Q: The target is a 3'-5' exonuclease from Methanomicrobiales, possibly a single domain of it: MHLVFDTETTGLCRGRLVQIAWLLCDDDGQTVRRECFIVRPDGFAIPPDAVRIHGITTDRAIFSGIPLRAALEAFRQAAAESGTVVAHNLAFDSGVVAAECTRCGVANPLAGMPSFCTMEASVGVCGLRRPGGLKWPTLTELHRTLFGSVYSGAHDAGNDAAACARCFFELRRRGVI

The starting design is a 63-residue minibinder: MRRELLEKILDIIKQIKWGMRELREYMEEVRGSDDDETRGMIDFMKYFIEEAIYELEELIAEL

Backbone model:
């Protein structure tokens, strides 16, 4: 099983988890299970800057969110069923999860897990140039490169995780990875 | 529509301002630390800002 996930947060650095979503996929790219949770803030507000990106207000997260520990436990169970973890810009999203696990005093479920970053793996196939060389593609840019179109609803963890999964399996199908 | 394009431009400008504020505050907090984690975070935030500027330039070209 492959665990493909994405997060939305309160900031670019040291951000708190606001939304986490994942797909459990078999080796054929079929989604076996998907989950998407808004995480209830515990003693903080979601800054307007972050809300402008992902659309999740503090009031929405309080009303619709589940406790952080519950989200992390559900994620831990999915990780335990998986042999690899996948994300677009994995270092960012795994870092958010690791920090939240530390705050809760629980083990990081991704520790020691084989991993794959669609951002780093797709620099060459995307071939996008900036001064100084090739750039790290956004998930939207990668999706356009692979499928000829953008995907809907960027900056929602569920939509982003699903797009990441499509990209991951297409990269595998092409033998890029 | 032209109004939708202008709204997108304004949103990108807000993202650039946010990225610059986050970077400035982080650099003040770490005050010249030179470890790999600090450099990685600074590089990430610079990259975020640079990509937003590129997107802004593309949107302006559509005006």
């Amino acid at each position: 099983m492959h665990l493909v996930f994405d997060t939305e947060t309160t900031g670019l650095c040291r951000g708190r988890l606001v939304q986490i979503a994942w797909l459990l996929c078999d080796d054929d790219g079929q989604t076996v299970r998907r989950e998407c949770f808004i995480v209830r803030p515990d003693g903080f507000a979601i800054p307007p800057d972050a809300v402008r990106i992902h659309g999740i207000t503090t009031d929405r997260a309080i009303f619709s969110g589940i406790p952080l520990r519950a989200a992390l436990e559900a994620f831990r169970q999915a990780a335990a069923e998986s042999g690899t973890v996948v994300a677009h810009n994995l270092a960012f999203d795994s870092g958010v999860v690791a920090a939240e696990c530390t705050r809760c005093g629980v083990a990081n479920p991704l520790a020691g897990m084989p991993s794959f970053c669609t951002m780093e793996a797709s620099v060459g196939v995307c071939g996008l140039r900036r001064p100084g060389g090739l750039k790290w593609p956004t998930l939207t840019e990668l999706h356009r490169t692979l499928f000829g179109s953008v995907y809907s609803g960027a900056h929602d963890a569920g939509n982003d995780a699903a797009a990441c999964a499509r990209c991951f399996f297409e990269l595998r199908r092409r033998g890029v990875i | 529509m032209r109004r939708e394009l202008l709204e997108k431009i304004l949103d990108i400008i807000k993202q650039i301002k946010w990225g610059m504020r986050e970077l400035r505050e982080y650099m003040e907090e770490v005050r010249g630390s030179d470890d790999d984690e600090t450099r990685g975070m600074i590089d990430f935030m610079k990259y975020f800002i640079e990509e937003a500027i590129y997107e802004l330039e593309e949107l302006i070209a559509e005006l």

Where do they meet?

A: Two binder helices lie against the target. The first faces the target's Gly11 to Arg14 loop and a helix bearing Asp49, Arg52 and Ile53. The second shares that loop and reaches the target's Phe92, Arg130, Lys135 and Trp136. All structures and binding effects here are computed, not measured.

Q: The first candidate combines Gly40→Arg and Ala52→Lys in the binder's second helix, where neither original residue keeps contact with the target. How does it compare with the starting design?

A: It is predicted to outperform it, and both replacements are kept. Arg40 grazes the target's Ala91, while Lys52 makes no lasting contact. Both could favor the helix, particularly by removing a flexible glycine, but their contributions cannot be separated.

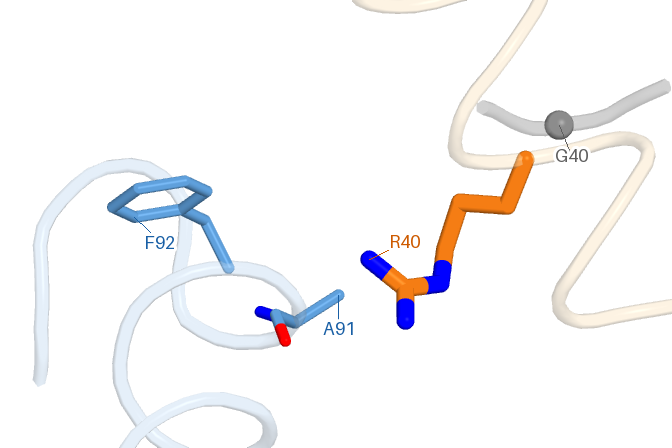
Gly40→Arg near the target's Ala91 and Phe92, with the old residue gray, the new one orange and the target's residues blue. The close-ups each come from a single predicted structure, whose polar contacts are dashed; only those that persist from model to model count as bonds in the text.

Q: Glu22, in the first helix, rests against the target's Gly11 and Leu12 and hydrogen bonds to the Leu12 backbone. Does Glu22→Asp reduce predicted binding?

A: Yes, predicted binding drops. Asp22 hydrogen bonds to the backbone of the target's Leu12 and Cys13 but loses the packing. Being one carbon shorter, it probably fits the loop less snugly.

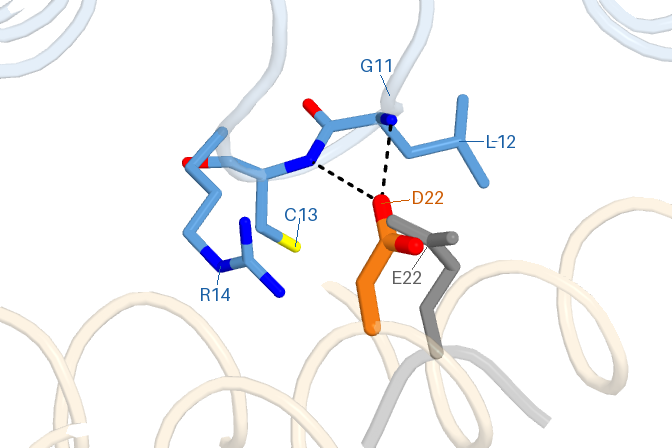
Glu22→Asp beside the target's Gly11, Leu12, Cys13 and Arg14.

Q: Glu51, in the second helix, forms salt bridges with the target's Arg130 and Lys135, and sits near its Glu141. Is weaker binding predicted for Glu51→Ser?

A: No, comparable binding is predicted, and Glu51 stays. Serine only brushes the target's Lys135 and Thr138. Relief from the like charge of Glu141 may offset the lost bridges.

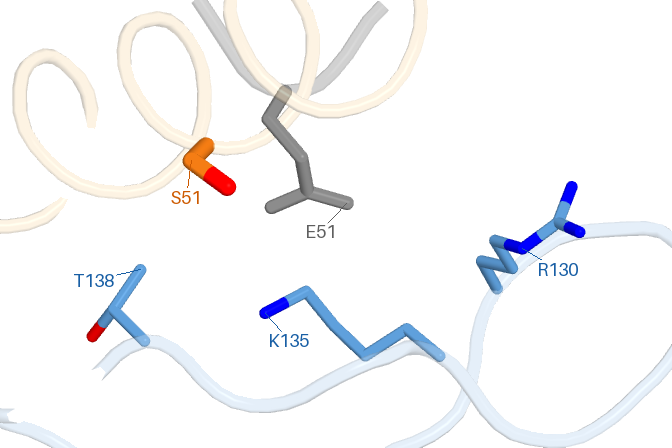
Glu51→Ser near the target's Arg130, Lys135 and Thr138.

Q: Met41, also in the second helix, leans on the target's Cys13. Is Met41→Ser expected to make the binder stick better?

A: Yes, it improves predicted binding, giving the best design so far. Ser41 has no lasting target contact, but the binder's Met45 now reaches the target's Leu12. The smaller side chain may leave its neighbor room to settle against the loop.

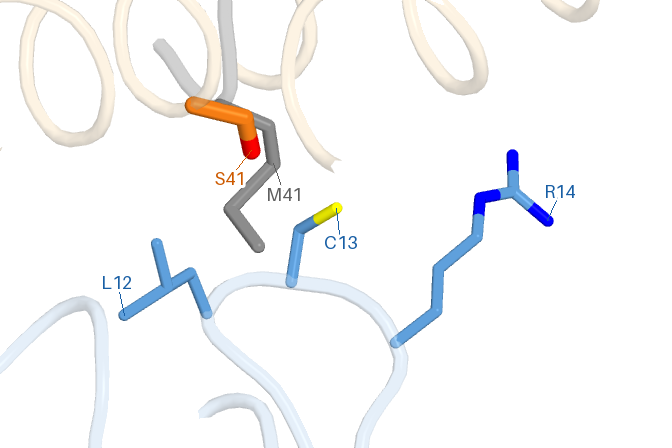
Met41→Ser near the target's Leu12, Cys13 and Arg14.

Q: Asp11, in the first helix, just grazes the target's Arg52. Does modelled binding survive Asp11→Asn intact?

A: No, it is predicted to weaken, so Asp11 stays. Asparagine makes the same faint contact, so the contacts offer no explanation. Losing a negative charge near that arginine is a plausible cause.

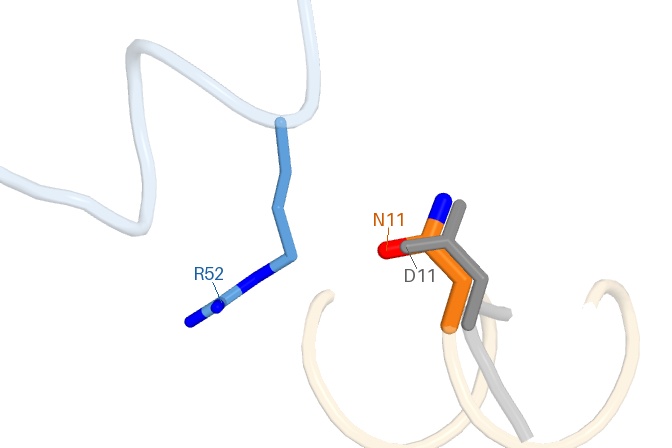
Asp11→Asn near the target's Arg52.

Q: In the first helix, Trp18 nestles among the target's Gly11, Leu12, Asp49, Ala50 and Ile53, while Glu22 holds the Leu12 backbone. Is Trp18→Asp together with Glu22→Phe harmful or helpful?

A: Very harmful, by prediction, and no reliable bound arrangement emerges. Aspartate would put a small acid near the target's Asp49, and phenylalanine cannot make the backbone hydrogen bond. Either or both could be responsible.

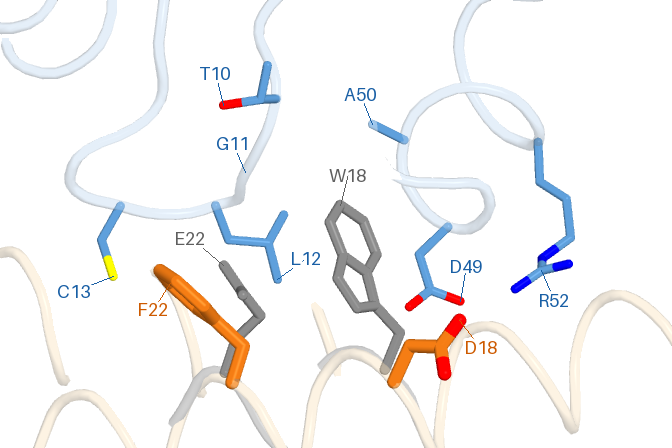
Trp18→Asp and Glu22→Phe laid onto the earlier design's pose, near the target's Thr10 to Cys13, Asp49, Ala50 and Arg52.

Q: Tyr47, in the second helix, lies against the target's Trp136 and hydrogen bonds to its backbone. How does Tyr47→Trp compare with the best design so far?

A: It outperforms it in the predictions and is carried forward. Trp47 keeps both interactions and adds the target's Thr138. The larger ring probably covers more of this loop while still offering a hydrogen bond donor.

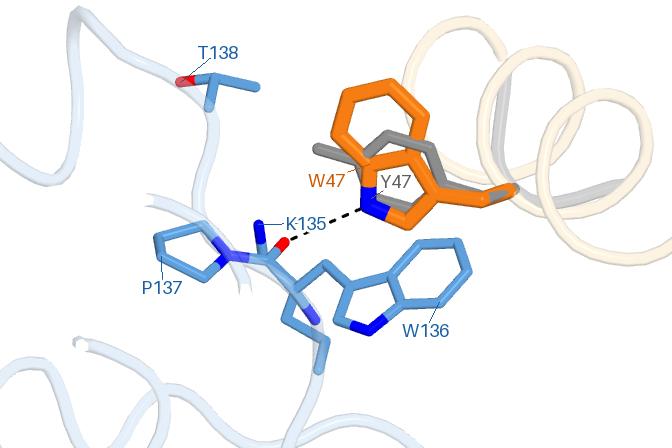
Tyr47→Trp against the target's Lys135, Trp136, Pro137 and Thr138.

Q: Further along that helix, Tyr54 rests on the target's Arg130. Does Tyr54→Glu reduce computed binding?

A: No, modelled binding holds, and with no gain Tyr54 stays. Glu54 and the binder's Glu50 both form salt bridges with Arg130. Charge pairing seems to compensate for the lost ring.

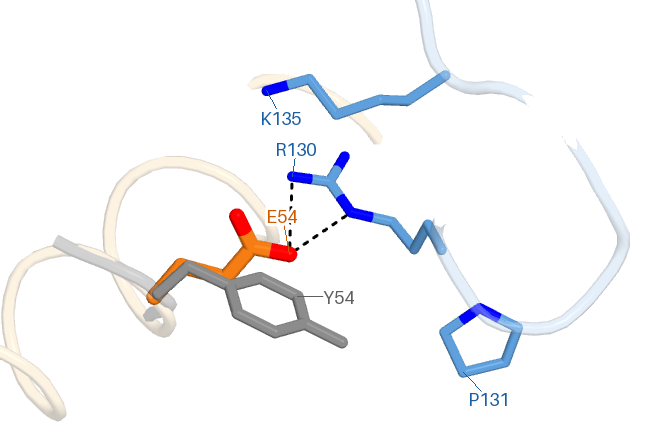
Tyr54→Glu near the target's Arg130, Pro131 and Lys135.

Q: Asp43, in the second helix, makes only glancing contact with the target's Trp136. Would one expect Asp43→Ala to bind less well?

A: No, similar binding is expected, and it is not adopted. Alanine sits against Trp136, but this small nonpolar contact apparently adds little.

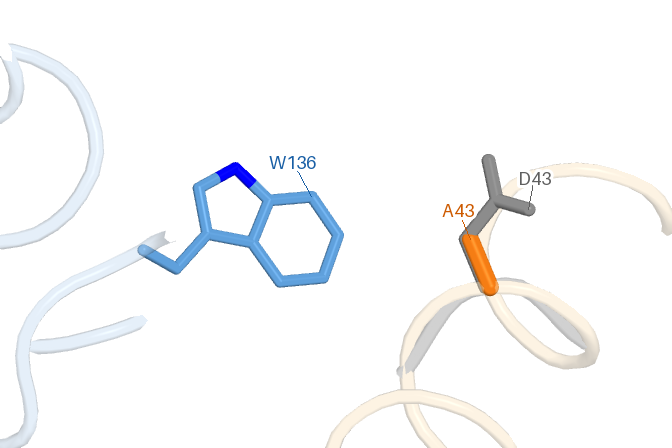
Asp43→Ala beside the target's Trp136.

Q: Take those two binder positions together, by the target's Trp136 and Arg130 respectively. Is Asp43→Gly with Tyr54→Arg predicted to make the binder stick better?

A: No, predicted binding gets worse, and both are dropped. Gly43 hardly reaches Trp136. Arg54 presses against the target's like-charged Lys135, and the binder's Glu51 loses its bridge to Arg130, though Glu50 gains one. Repulsion, a helix loosened by glycine, or both may be at work.

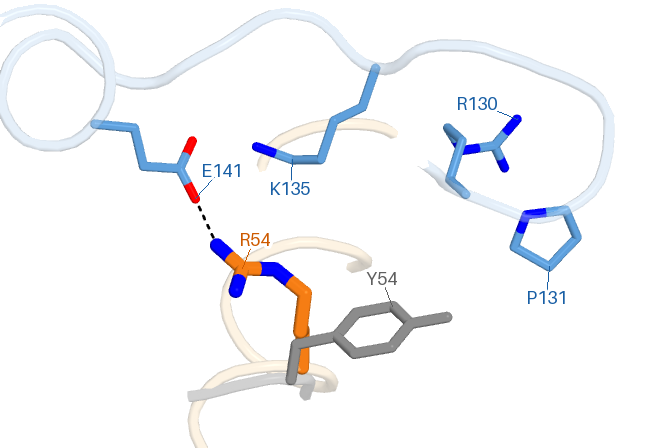
Tyr54→Arg near the target's Arg130, Pro131, Lys135 and Glu141.

Q: Gln15, in the first helix, touches the target's Ile53. Does computed binding survive Gln15→Ile?

A: Yes, it is predicted to be about unchanged, and Gln15 stays. Isoleucine contacts the target's Arg52 as well as Ile53, but the binder's Trp18 loses touch with the target's Ala50, perhaps cancelling any benefit.

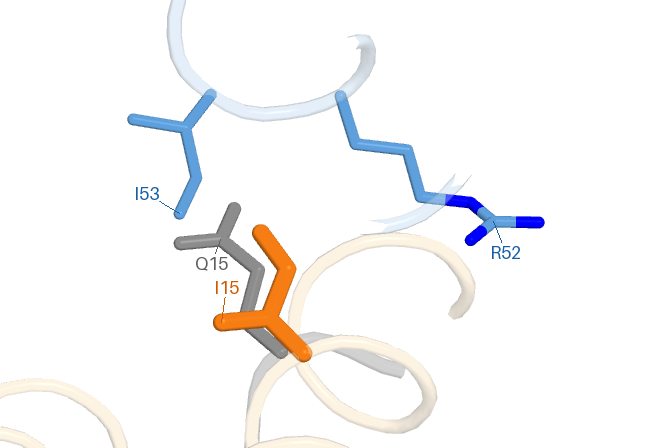
Gln15→Ile beside the target's Arg52 and Ile53.

Q: Glu29, in the same helix, lies along the target's Arg14 and forms a salt bridge with it. Is Glu29→Trp harmful or helpful?

A: Neither, according to the predictions, so Glu29 remains. Tryptophan gives up the bridge but still lies against Arg14. An aromatic face can suit arginine, which may make this an even trade.

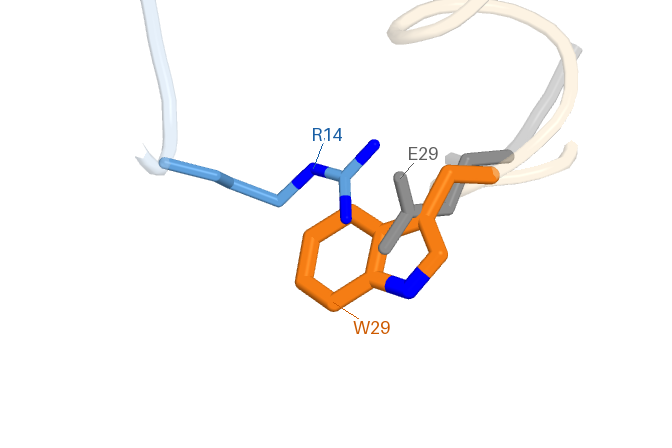
Glu29→Trp beside the target's Arg14.

Q: Met27, in the first helix, has no lasting contact with the target. How does Met27→Arg compare with the best design so far?

A: It matches it closely in predicted affinity and is not kept. Arg27 makes no lasting contact either, so the position probably lies outside the interface.

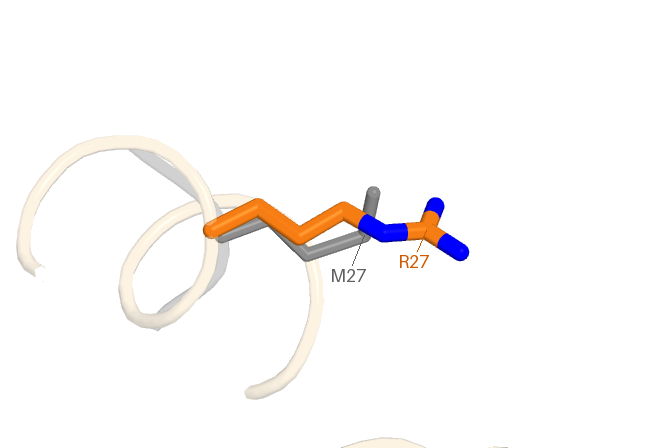
Met27→Arg, with no target residue close enough to be drawn.

Q: The binder's Trp18 spans the target's Gly11, Leu12, Asp49, Ala50 and Ile53. Does Trp18→Val reduce modelled binding?

A: Yes, the predictions show a reduction, and Trp18 stays. Valine retains only Asp49, and the binder's Glu22 gains loop contacts without making up the loss. A small side chain, even a nonpolar one, seems unable to bridge the target's loop and helix.

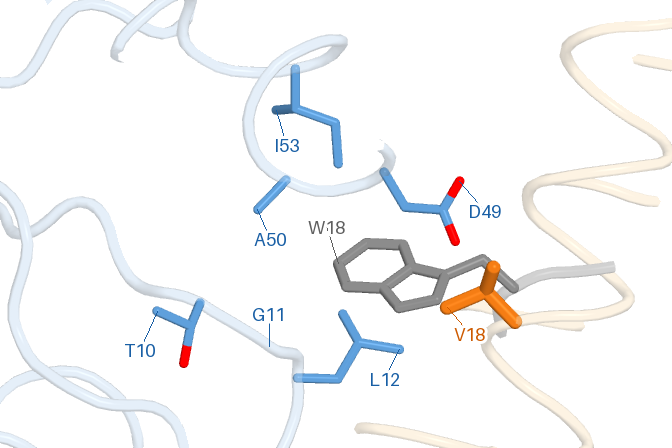
Trp18→Val near the target's Thr10, Gly11, Leu12, Asp49, Ala50 and Ile53.

Q: The binder's Asp43 skims the target's Trp136. Is weaker binding predicted for Asp43→Ile?

A: No, much the same binding is expected, and Asp43 remains. Isoleucine meets Trp136 as alanine does, suggesting that nonpolar packing earns little here at either size.

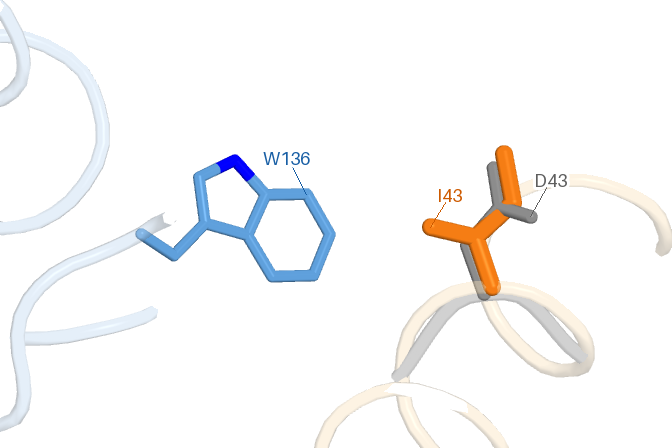
Asp43→Ile beside the target's Trp136.

Q: The binder's Gln15 rests on the target's Ile53. Is Gln15→Phe expected to make it stick better?

A: No, computed binding stays roughly where it was, so Gln15 is retained. Like isoleucine, phenylalanine covers the target's Arg52 and Ile53 without benefit. The position appears to be a tolerant edge of the interface.

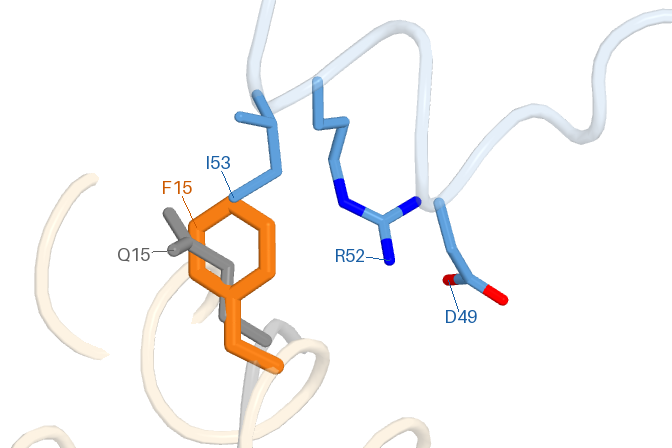
Gln15→Phe near the target's Asp49, Arg52 and Ile53.

Q: The binder's Glu22 lies against the target's Leu12 and hydrogen bonds to its backbone. Does modelled binding survive Glu22→Gln?

A: Yes, it is predicted to be intact, though no better, and Glu22 stays. Glutamine preserves both interactions. Set beside the aspartate result, this suggests that reach and a polar tip matter more than charge.

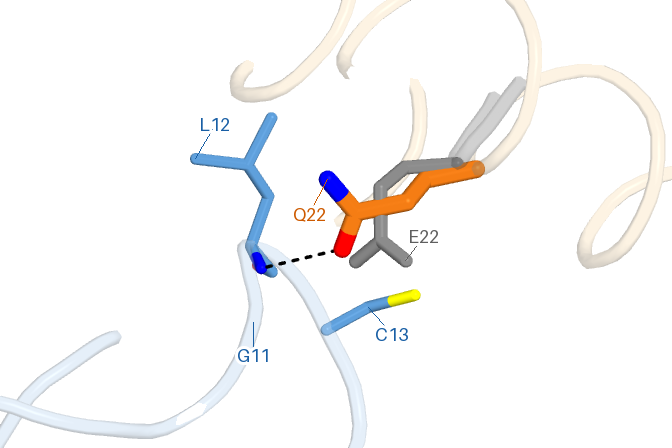
Glu22→Gln beside the target's Gly11, Leu12 and Cys13.

Q: At that same contact with the target's Leu12, is Glu22→Ile harmful or helpful?

A: Very harmful, the predictions say, and it is discarded. Isoleucine cannot make the hydrogen bond and only grazes the target's Leu12 and Cys13. The binder's Gln15, Trp18 and Met45 also lose contacts, although Asp11 gains a salt bridge to the target's Arg52. A long polar residue here probably helps seat the surrounding interface.

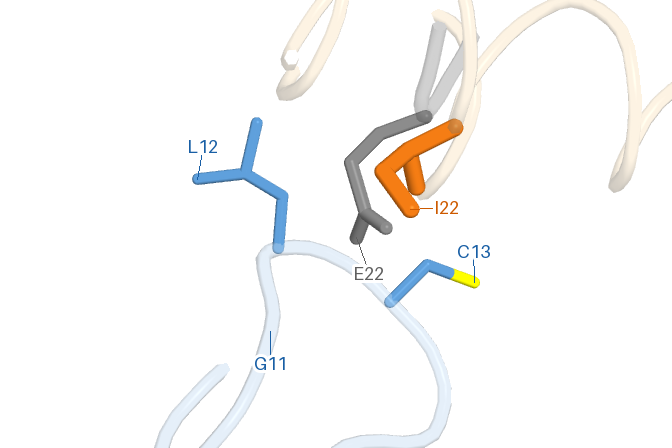
Glu22→Ile near the target's Gly11, Leu12 and Cys13.

Q: Which design is best overall?

A: The one carrying Gly40→Arg, Met41→Ser, Tyr47→Trp and Ala52→Lys. It is predicted to bind far better than the start, with a confidently modelled interface.

Its sequence is: MRRELLEKILDIIKQIKWGMRELREYMEEVRGSDDDETRRSIDFMKWFIEEKIYELEELIAEL

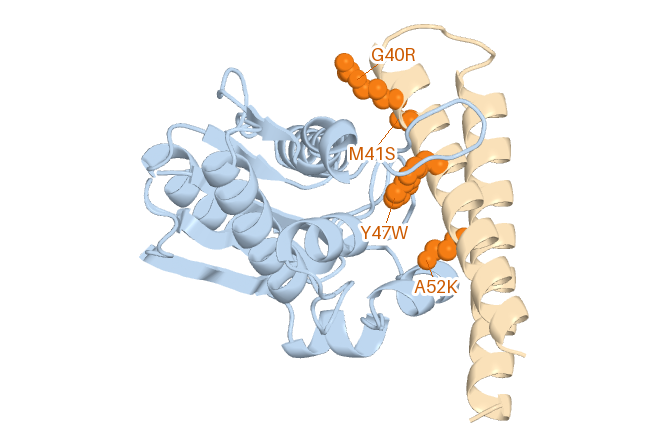
The whole final complex, with the target pale blue, the binder pale orange and the side chains that differ from the start as orange spheres.

Q: What does this target want from a binder?

A: The predictions favor a large aromatic at binder position 18, spanning the target's Leu12 and Ile53, and glutamate or glutamine at 22 to hold the Leu12 backbone. The binder's Phe44, Met45 and Phe48 complete the nonpolar packing around Leu12, though none is varied here. Tryptophan is favored over tyrosine at 47, against the target's Trp136 and Thr138, as are serine over methionine at 41 and aspartate over asparagine at 11. Arg40 and Lys52 are supported only as a pair.

Binder positions 15, 27, 29, 43, 51 and 54 accept the single replacements tried, with no predicted gain from extra packing or salt bridges. The predictions argue against shrinking Trp18, putting a short or nonpolar residue at 22, and combining glycine at 43 with arginine at 54, beside the target's positively charged Arg130 and Lys135.